Designing a minibinder for a BclA C-terminal domain-containing protein

The target is the BclA C-terminal domain-containing protein of Anaerobacillus alkalilacustris, possibly a single domain of it: MKGTLDCEFAYIYNESALTVPVESDVTFDTNGITTAGITHTPGIAEISIAEAGHYNISFSVSGVETNQFALFLNGVEVSGTVYGSGAGTQQNNGQAIIAIAAGDILTLRNHSSAAAVTLQTLAGGTQTNVNTSILIEKLT

Starting minibinder: SGFTLSELLKLAKEDLSVIKDTYKSDIKTLKKKGKLSKKKRKKIRKRYRKNLKKQIKDIRKAAKEYNSSKIEELIESFLR

Modelled complex:
């Protein structure tokens, strides 16, 4: 029962205009709904996960340029999480179930792209848009 | 939209600035690697201008209901 009844989740996103250089992490300016075991300070890249477990993680990147993004734990690439957008302004969506150790630091990185990636606030419409987001849910 | 003119100007400036920052970042990266040729500089500049034009289109769409020269003045400052 331990771990399966501890509901840990977070919605963390960025609405600010941002340039993400290759091999740099996305910074997130906003915390949506989060639980106590998943913490993040608005404006930084690092997401701290207190409890070990298997997590369902989804991310979305609205980048202007072609790109590749991946999940990193403690600065190390998580296998099977490199997702690409092969055309400009094409949405990059990724998801994975990953094992996380207690106290791990999760980041979303502009990884192996040909160039820096631009994240915008007024893409395609008349309201500010979320340009990057990450959804985190503990499964077990 | 629900923006004041001041809010829209701030957001528009930020969006235009990051496209310019991306361009500068790409040039800097190739210079560091010793790989910035005349051809690659042209390609990066062309991509920058394409992205800038697209962002200006989005800004004009967002600014449609405002009757102010300030948006166009901002845009002009980035087209030089």
């Amino acid at each position: 029962m331990k771990g399966t009844l501890d509901c840990e989740f977070a919605y963390i996103y960025n609405e600010s205009a941002l340039t993400v250089p290759v091999e740099s992490d996305v910074t997130f300016d906003t915390n949506g709904i989060t639980t106590a075991g998943i913490t993040h300070t608005p404006g930084i890249a690092e997401i701290s996960i207190a409890e070990a477990g298997h997590y369902n993680i989804s991310f979305s990147v609205s980048g202007v340029e072609t790109n590749q993004f991946a999940l990193f734990l403690n600065g190390v690439e998580v296998s099977g999480t490199v997702y690409g957008s092969g055309a400009g302004t094409q949405q990059n969506n990724g998801q994975a179930i990953i094992a996380i150790a207690a106290g791990d630091i999760l980041t979303l990185r502009n990884h192996s792209s040909a160039a820096a990636v631009t994240l915008q606030t007024l893409a395609g419409g008349t309201q500010t848009n979320v340009n990057t987001s990450i959804l985190i849910e503990k499964l077990t | 939209s629900g923006f004041t003119l001041s809010e829209l100007l701030k957001l528009a400036k930020e969006d235009l600035s990051v496209i310019k920052d991306t361009y500068k970042s790409d040039i800097k990266t190739l210079k560091k690697k010793g790989k910035l040729s005349k051809k690659k500089r042209k390609k990066i500049r062309k991509r920058y201008r394409k992205n800038l034009k697209k962002q200006i289109k989005d800004i004009r769409k967002a600014a449609k209901e405002y009757n102010s020269s300030k948006i166009e003045e901002l845009i002009e400052s980035f087209l030089r």

All structures and binding effects here are inferred by computation, not observed in experiments.

1. How does a binder with Asp15→His and Lys61→Gln compare with the incumbent, the best design so far? It is predicted to bind far more weakly, and cannot be placed reliably on the target. Binder Asp15, in helix 1, hydrogen-bonds to target Thr121 and the backbone of Thr121 and Leu122, whereas binder Lys61 only grazes the target. Losing the aspartate is the likelier cause, though the changes are not separated.

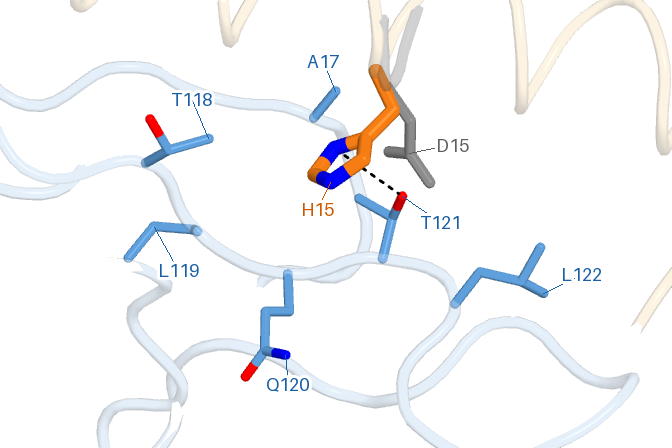
Asp15→His near target Gln120, Thr121 and Leu122, with the old side chain gray, the new one orange and target residues blue. Only one of the repeated predictions is pictured each time, with dashes for its possible hydrogen bonds; a bond that most other predictions lack is treated as absent in the text.

2. Is binding preserved with Arg47→Ala and Ala62→Glu? No, predicted binding is greatly reduced, and no dependable complex emerges. Both original residues sit in helix 2, Arg47 brushing target Ala115 and Ala62 brushing target Gly125 and Thr126. Such faint contacts do not explain so large a loss.

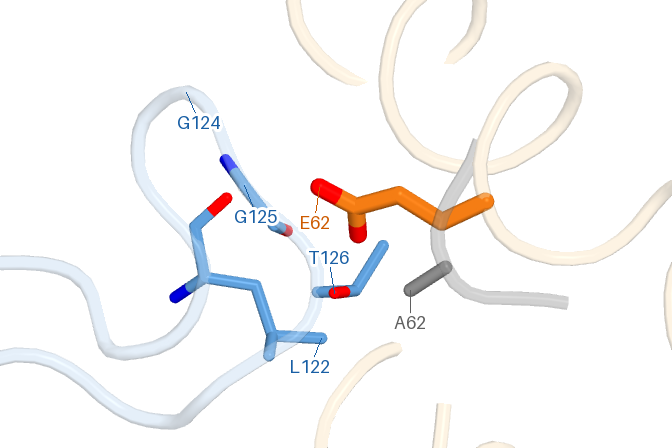
Ala62→Glu beside target Leu122, Gly124, Gly125 and Thr126.

3. Is it true that Leu11→His with Asp26→Leu would impair recognition of the target? True, according to the prediction. In helix 1, His11 keeps the contact with target Thr128 and adds Leu122, as does binder Leu8. Leu26 still rests against target Ala115 but cannot make the aspartate's hydrogen bond to the Ala116 backbone. That loss, or a more polar residue at 11, may outweigh the added packing.

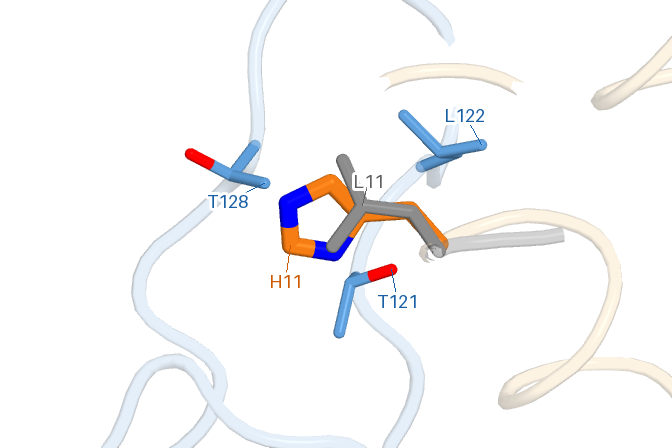
Leu11→His beside target Thr121, Leu122 and Thr128.

4. What happens to binding with Leu8→Val and Thr22→Lys? It is expected to go down, and the binder's placement becomes uncertain. Binder Leu8 only skims target Leu122, but Thr22, in helix 1, hydrogen-bonds to target Thr19 and Thr118. A long, charged lysine probably fits poorly between them, although either change could contribute.

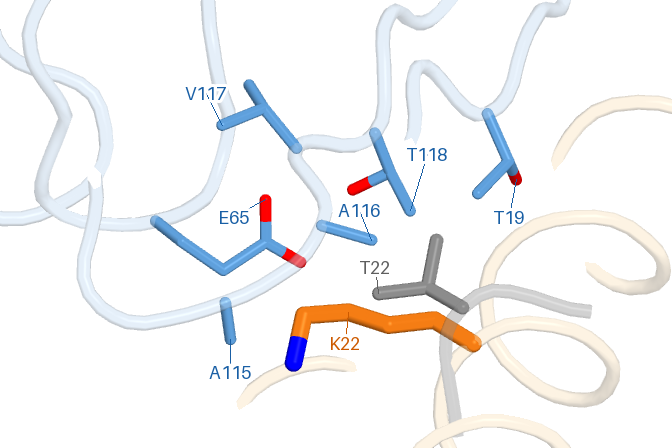
Thr22→Lys among target Thr19, Glu65, Ala116 and Thr118.

5. Would ordering Ala12→His with Val18→Phe give me a better binder? No, a worse one is predicted. In helix 1, His12 settles against target Leu122, while binder Phe3 loses its contact there. Phe18 keeps target Ala17 and Leu18 as neighbors but trades packing with Thr118 for Thr19. Either larger side chain may crowd the interface.

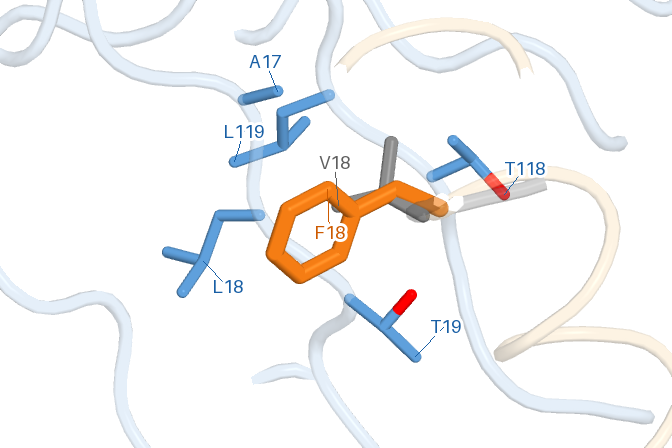
Val18→Phe beside target Ala17, Leu18, Thr19 and Thr118.

6. How does the Asp21→Ser design bind compared with the incumbent? It is modelled to bind about equally well, so the incumbent stays. Either side chain at this helix 1 position only brushes target Thr19, suggesting that the charge matters little here.

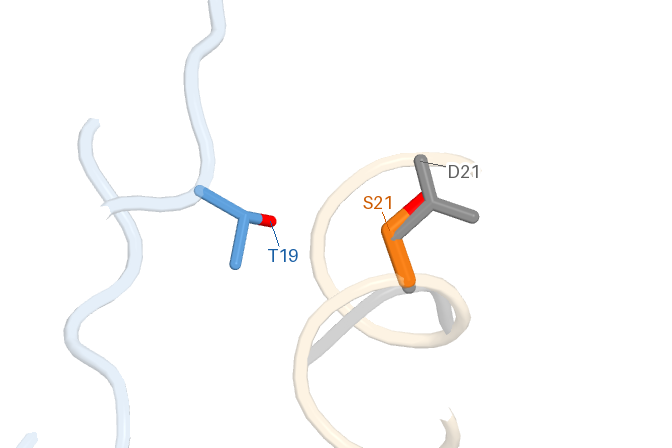
Asp21→Ser near target Thr19.

7. Is binding preserved with Val18→Ala? In the prediction it is preserved and improved, and this design becomes the incumbent. Alanine gives up contact with target Leu18 and Thr118, keeping Ala17 and the hydrogen bond from its own backbone to Thr19. A smaller side chain may let helix 1 sit more comfortably, and alanine also favors helices more than valine does.

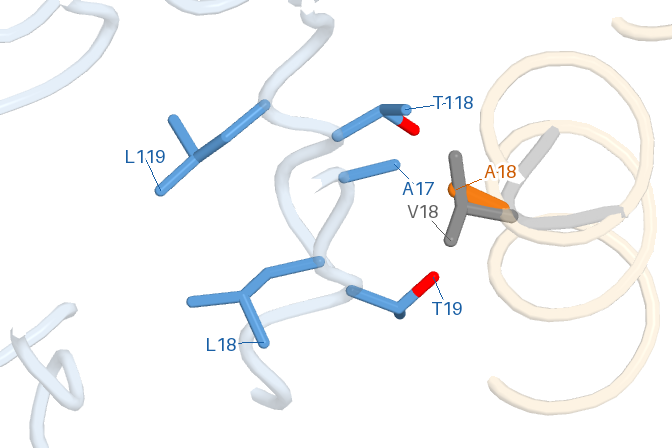
Val18→Ala beside target Ala17, Leu18, Thr19 and Thr118.

8. Is it true that Ile19→Asp with Thr22→Val would impair recognition? True, and severely in the prediction, which finds no convincing bound arrangement. Valine resembles threonine in shape but lacks the hydroxyl that bonds to target Thr19 and Thr118. Asp19 also introduces a charge where the binder's isoleucine lightly meets target Thr118 and Gln120. Either could be costly.

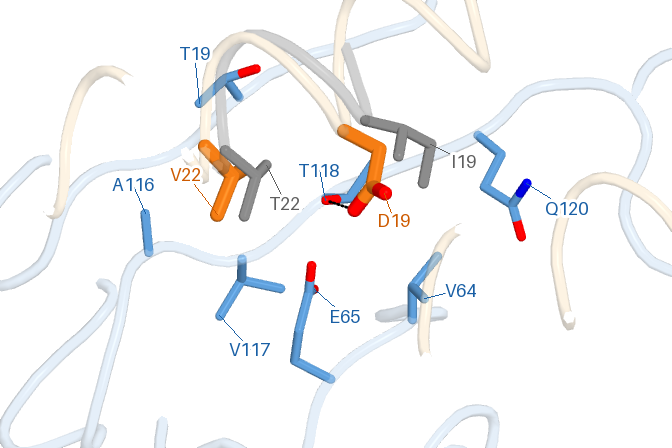
Thr22→Val and Ile19→Asp near target Thr19, Ala116, Thr118 and Gln120.

9. What happens to binding with Ala18→Ser? It is expected to fall. Serine adds hydrogen bonds to target Thr19 and the Leu18 backbone, but loses the packing against Ala17. The new bonds may not repay the cost of taking a hydroxyl out of water. With the valine and phenylalanine results, this suggests a small, nonpolar site.

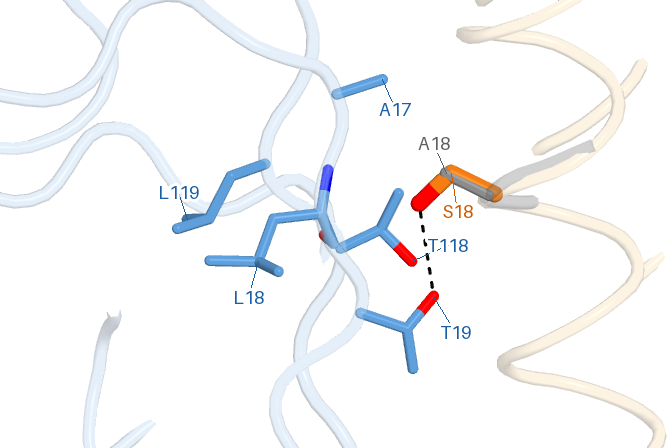
Ala18→Ser beside target Ala17, Leu18 and Thr19.

10. Would ordering Ser25→Glu with Asp58→Glu give me a better binder? Yes, a better one is predicted, and both changes enter the incumbent. In helix 1, Glu25 lies against target Pro21 and Ala116, which serine only grazed. In helix 2, Glu58 restores a hydrogen bond to the target's Gly124 backbone, which Asp58 makes in the starting design but lacks after Val18→Ala. Longer reach plausibly helps at both sites, though neither is tested alone.

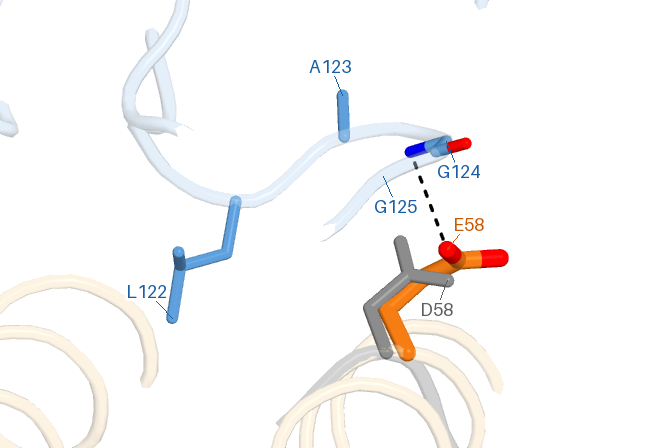
Asp58→Glu beside target Leu122, Ala123, Gly124 and Gly125.

11. How does the Asp15→Arg design bind compared with the incumbent? Its computed binding is far weaker, with no trustworthy position on the target. Aspartate's short carboxylate can accept hydrogen bonds from the target backbone at Thr121 and Leu122. Arginine is a long, positive donor, and probably cannot fill that role.

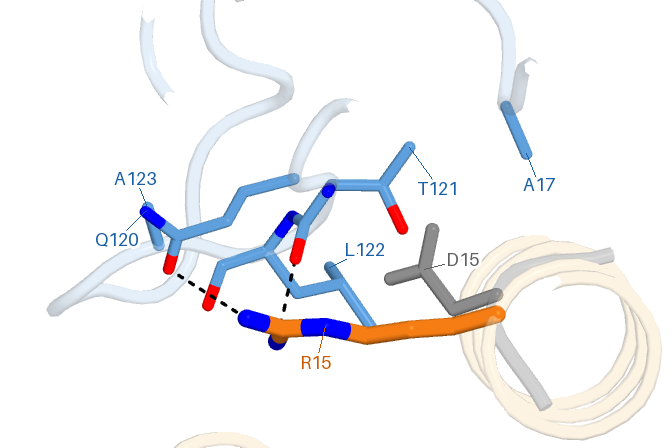
Asp15→Arg near target Gln120, Thr121 and Leu122.

12. Is binding preserved with Thr22→Ile and Glu25→Lys? No, it is predicted to drop sharply, and the model cannot settle on a complex. Isoleucine removes the hydroxyl serving target Thr19 and Thr118, while lysine reverses the charge beside target Pro21 and Ala116. The result echoes the earlier replacements of Thr22, but again a second change accompanies it.

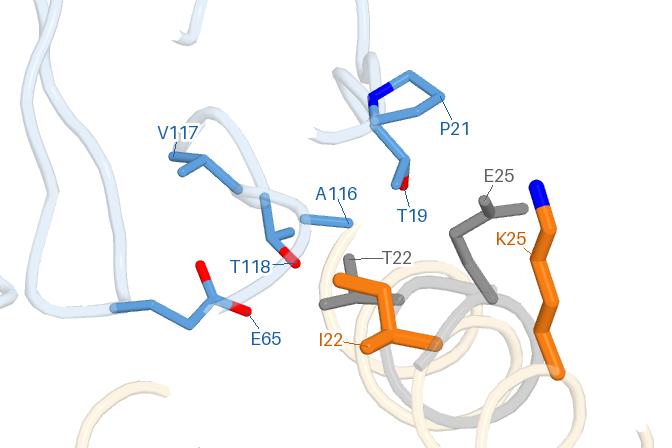
Thr22→Ile and Glu25→Lys near target Thr19, Pro21, Ala116 and Thr118.

13. Is it true that Phe3→Leu with Asp15→Asn would impair recognition? True, the prediction is for weaker recognition. Asn15 still bonds to target Thr121 but loses the Leu122 backbone bond, perhaps because an amide replaces an accepting oxygen with a donor. In the binder's N-terminal loop, Leu3 only skims the target around Leu122 and Thr128, where phenylalanine fitted closely. Binder Leu11 also loses target Thr128.

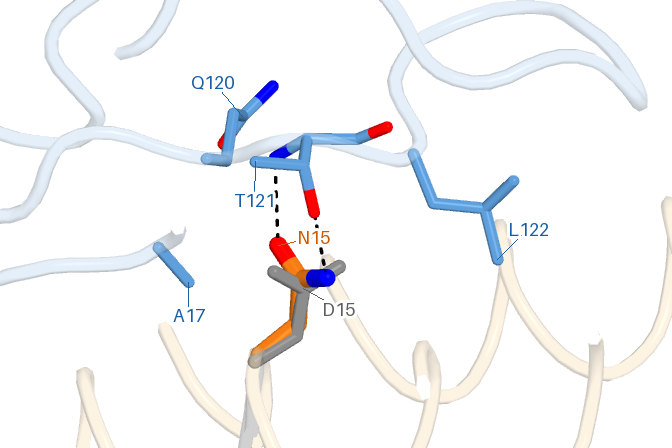
Asp15→Asn near target Gln120, Thr121 and Leu122.

14. What happens to binding with Asn51→Glu and Glu58→Leu? It is expected to fall steeply. In helix 2, Glu51 keeps the contact with target Val64, while Leu58 touches target Gly124 but cannot hydrogen-bond to it. Binder Asp15 also loses a bond to target Thr121. New packing by binder Leu11 and Ala62 apparently fails to compensate, and the added charge at 51 may contribute.

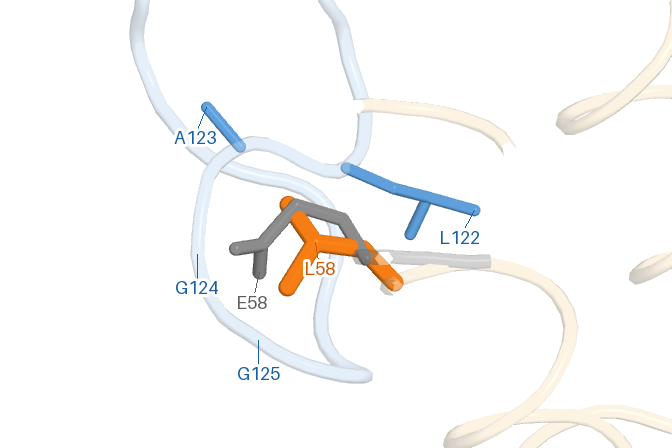
Glu58→Leu beside target Leu122, Ala123, Gly124 and Gly125.

15. Would ordering Thr22→Asn give me a better binder? No, a much worse one is predicted. Asparagine keeps the hydrogen bond to target Thr118 and adds bonds to Glu65 and the Ala116 backbone, but loses Thr19. This single change suggests that polarity is not enough: the site seems to need threonine's compact bridge between target Thr19 and Thr118.

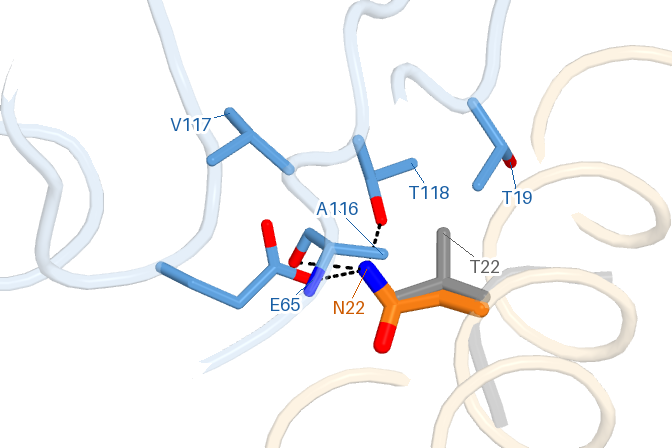
Thr22→Asn among target Thr19, Glu65, Ala116 and Thr118.

16. How does the design with Phe3→Leu and Leu8→Val bind compared with the incumbent? It is predicted to bind more tightly and takes the incumbent's place. Leu3 keeps target Gln127 and Thr128 but releases Leu122 and Thr126, while Val8 still only grazes Leu122. Binder Leu11, Glu58 and Ala62 gain packing with target Thr121, Ala123 and Leu122 respectively, though binder Ala18 loses target Ala17. The smaller pair may let both helices settle against this loop. Each change appears earlier in a weaker design, which points toward their partners there, Asp15→Asn and Thr22→Lys, as the liabilities.

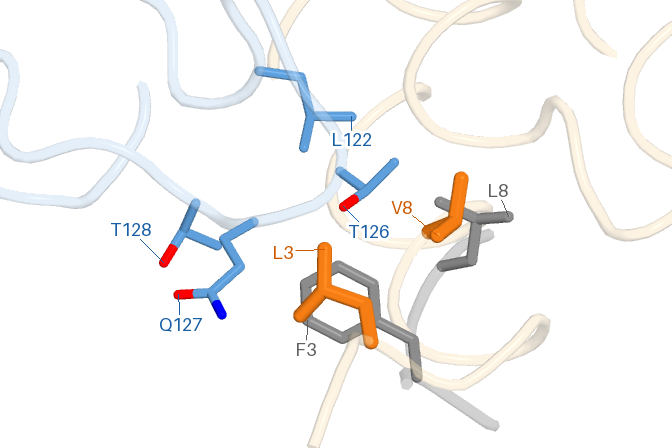
Phe3→Leu and Leu8→Val near target Leu122, Thr126, Gln127 and Thr128.

The best design overall carries Phe3→Leu, Leu8→Val, Val18→Ala, Ser25→Glu and Asp58→Glu. It has a confidently modelled interface and is predicted to bind far better than the start: SGLTLSEVLKLAKEDLSAIKDTYKEDIKTLKKKGKLSKKKRKKIRKRYRKNLKKQIKEIRKAAKEYNSSKIEELIESFLR

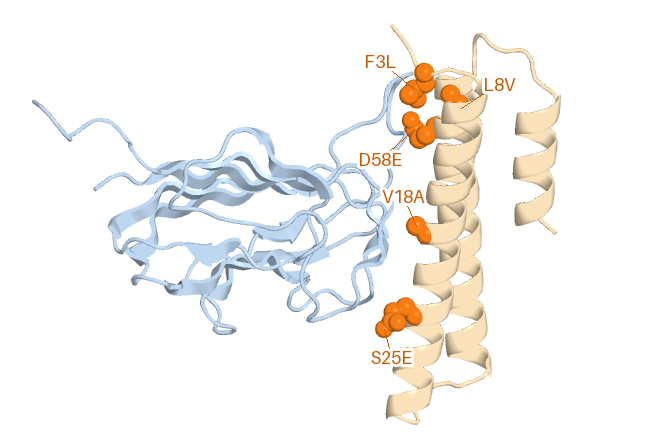
The final complex, with the target pale blue, the binder pale orange and side chains that differ from the start as orange spheres.

For this target, the predictions favor two precise polar anchors on helix 1: Asp15 for the target's Thr121–Leu122 backbone, and Thr22 between target Thr19 and Thr118. Between them, binder position 18 does best with a small, nonpolar alanine. Paired changes give more tentative support to Glu25 against target Pro21 and Ala116, and to Asp26 and Glu58 as acceptors for the target backbone at Ala116 and Gly124. Modest nonpolar side chains at binder positions 3, 8, 11 and 62 suit the target loop from Thr121 to Thr128. Binder Asn51 and Gln55 complete the interface at target Val64 and Gln120, while binder position 21 tolerates serine.

The predictions argue against replacing either anchor, putting bulk or a hydroxyl at binder position 18, and exchanging backbone-bonding carboxylates for leucine. They favor a close fit with well-placed hydrogen bonds over simply adding contacts.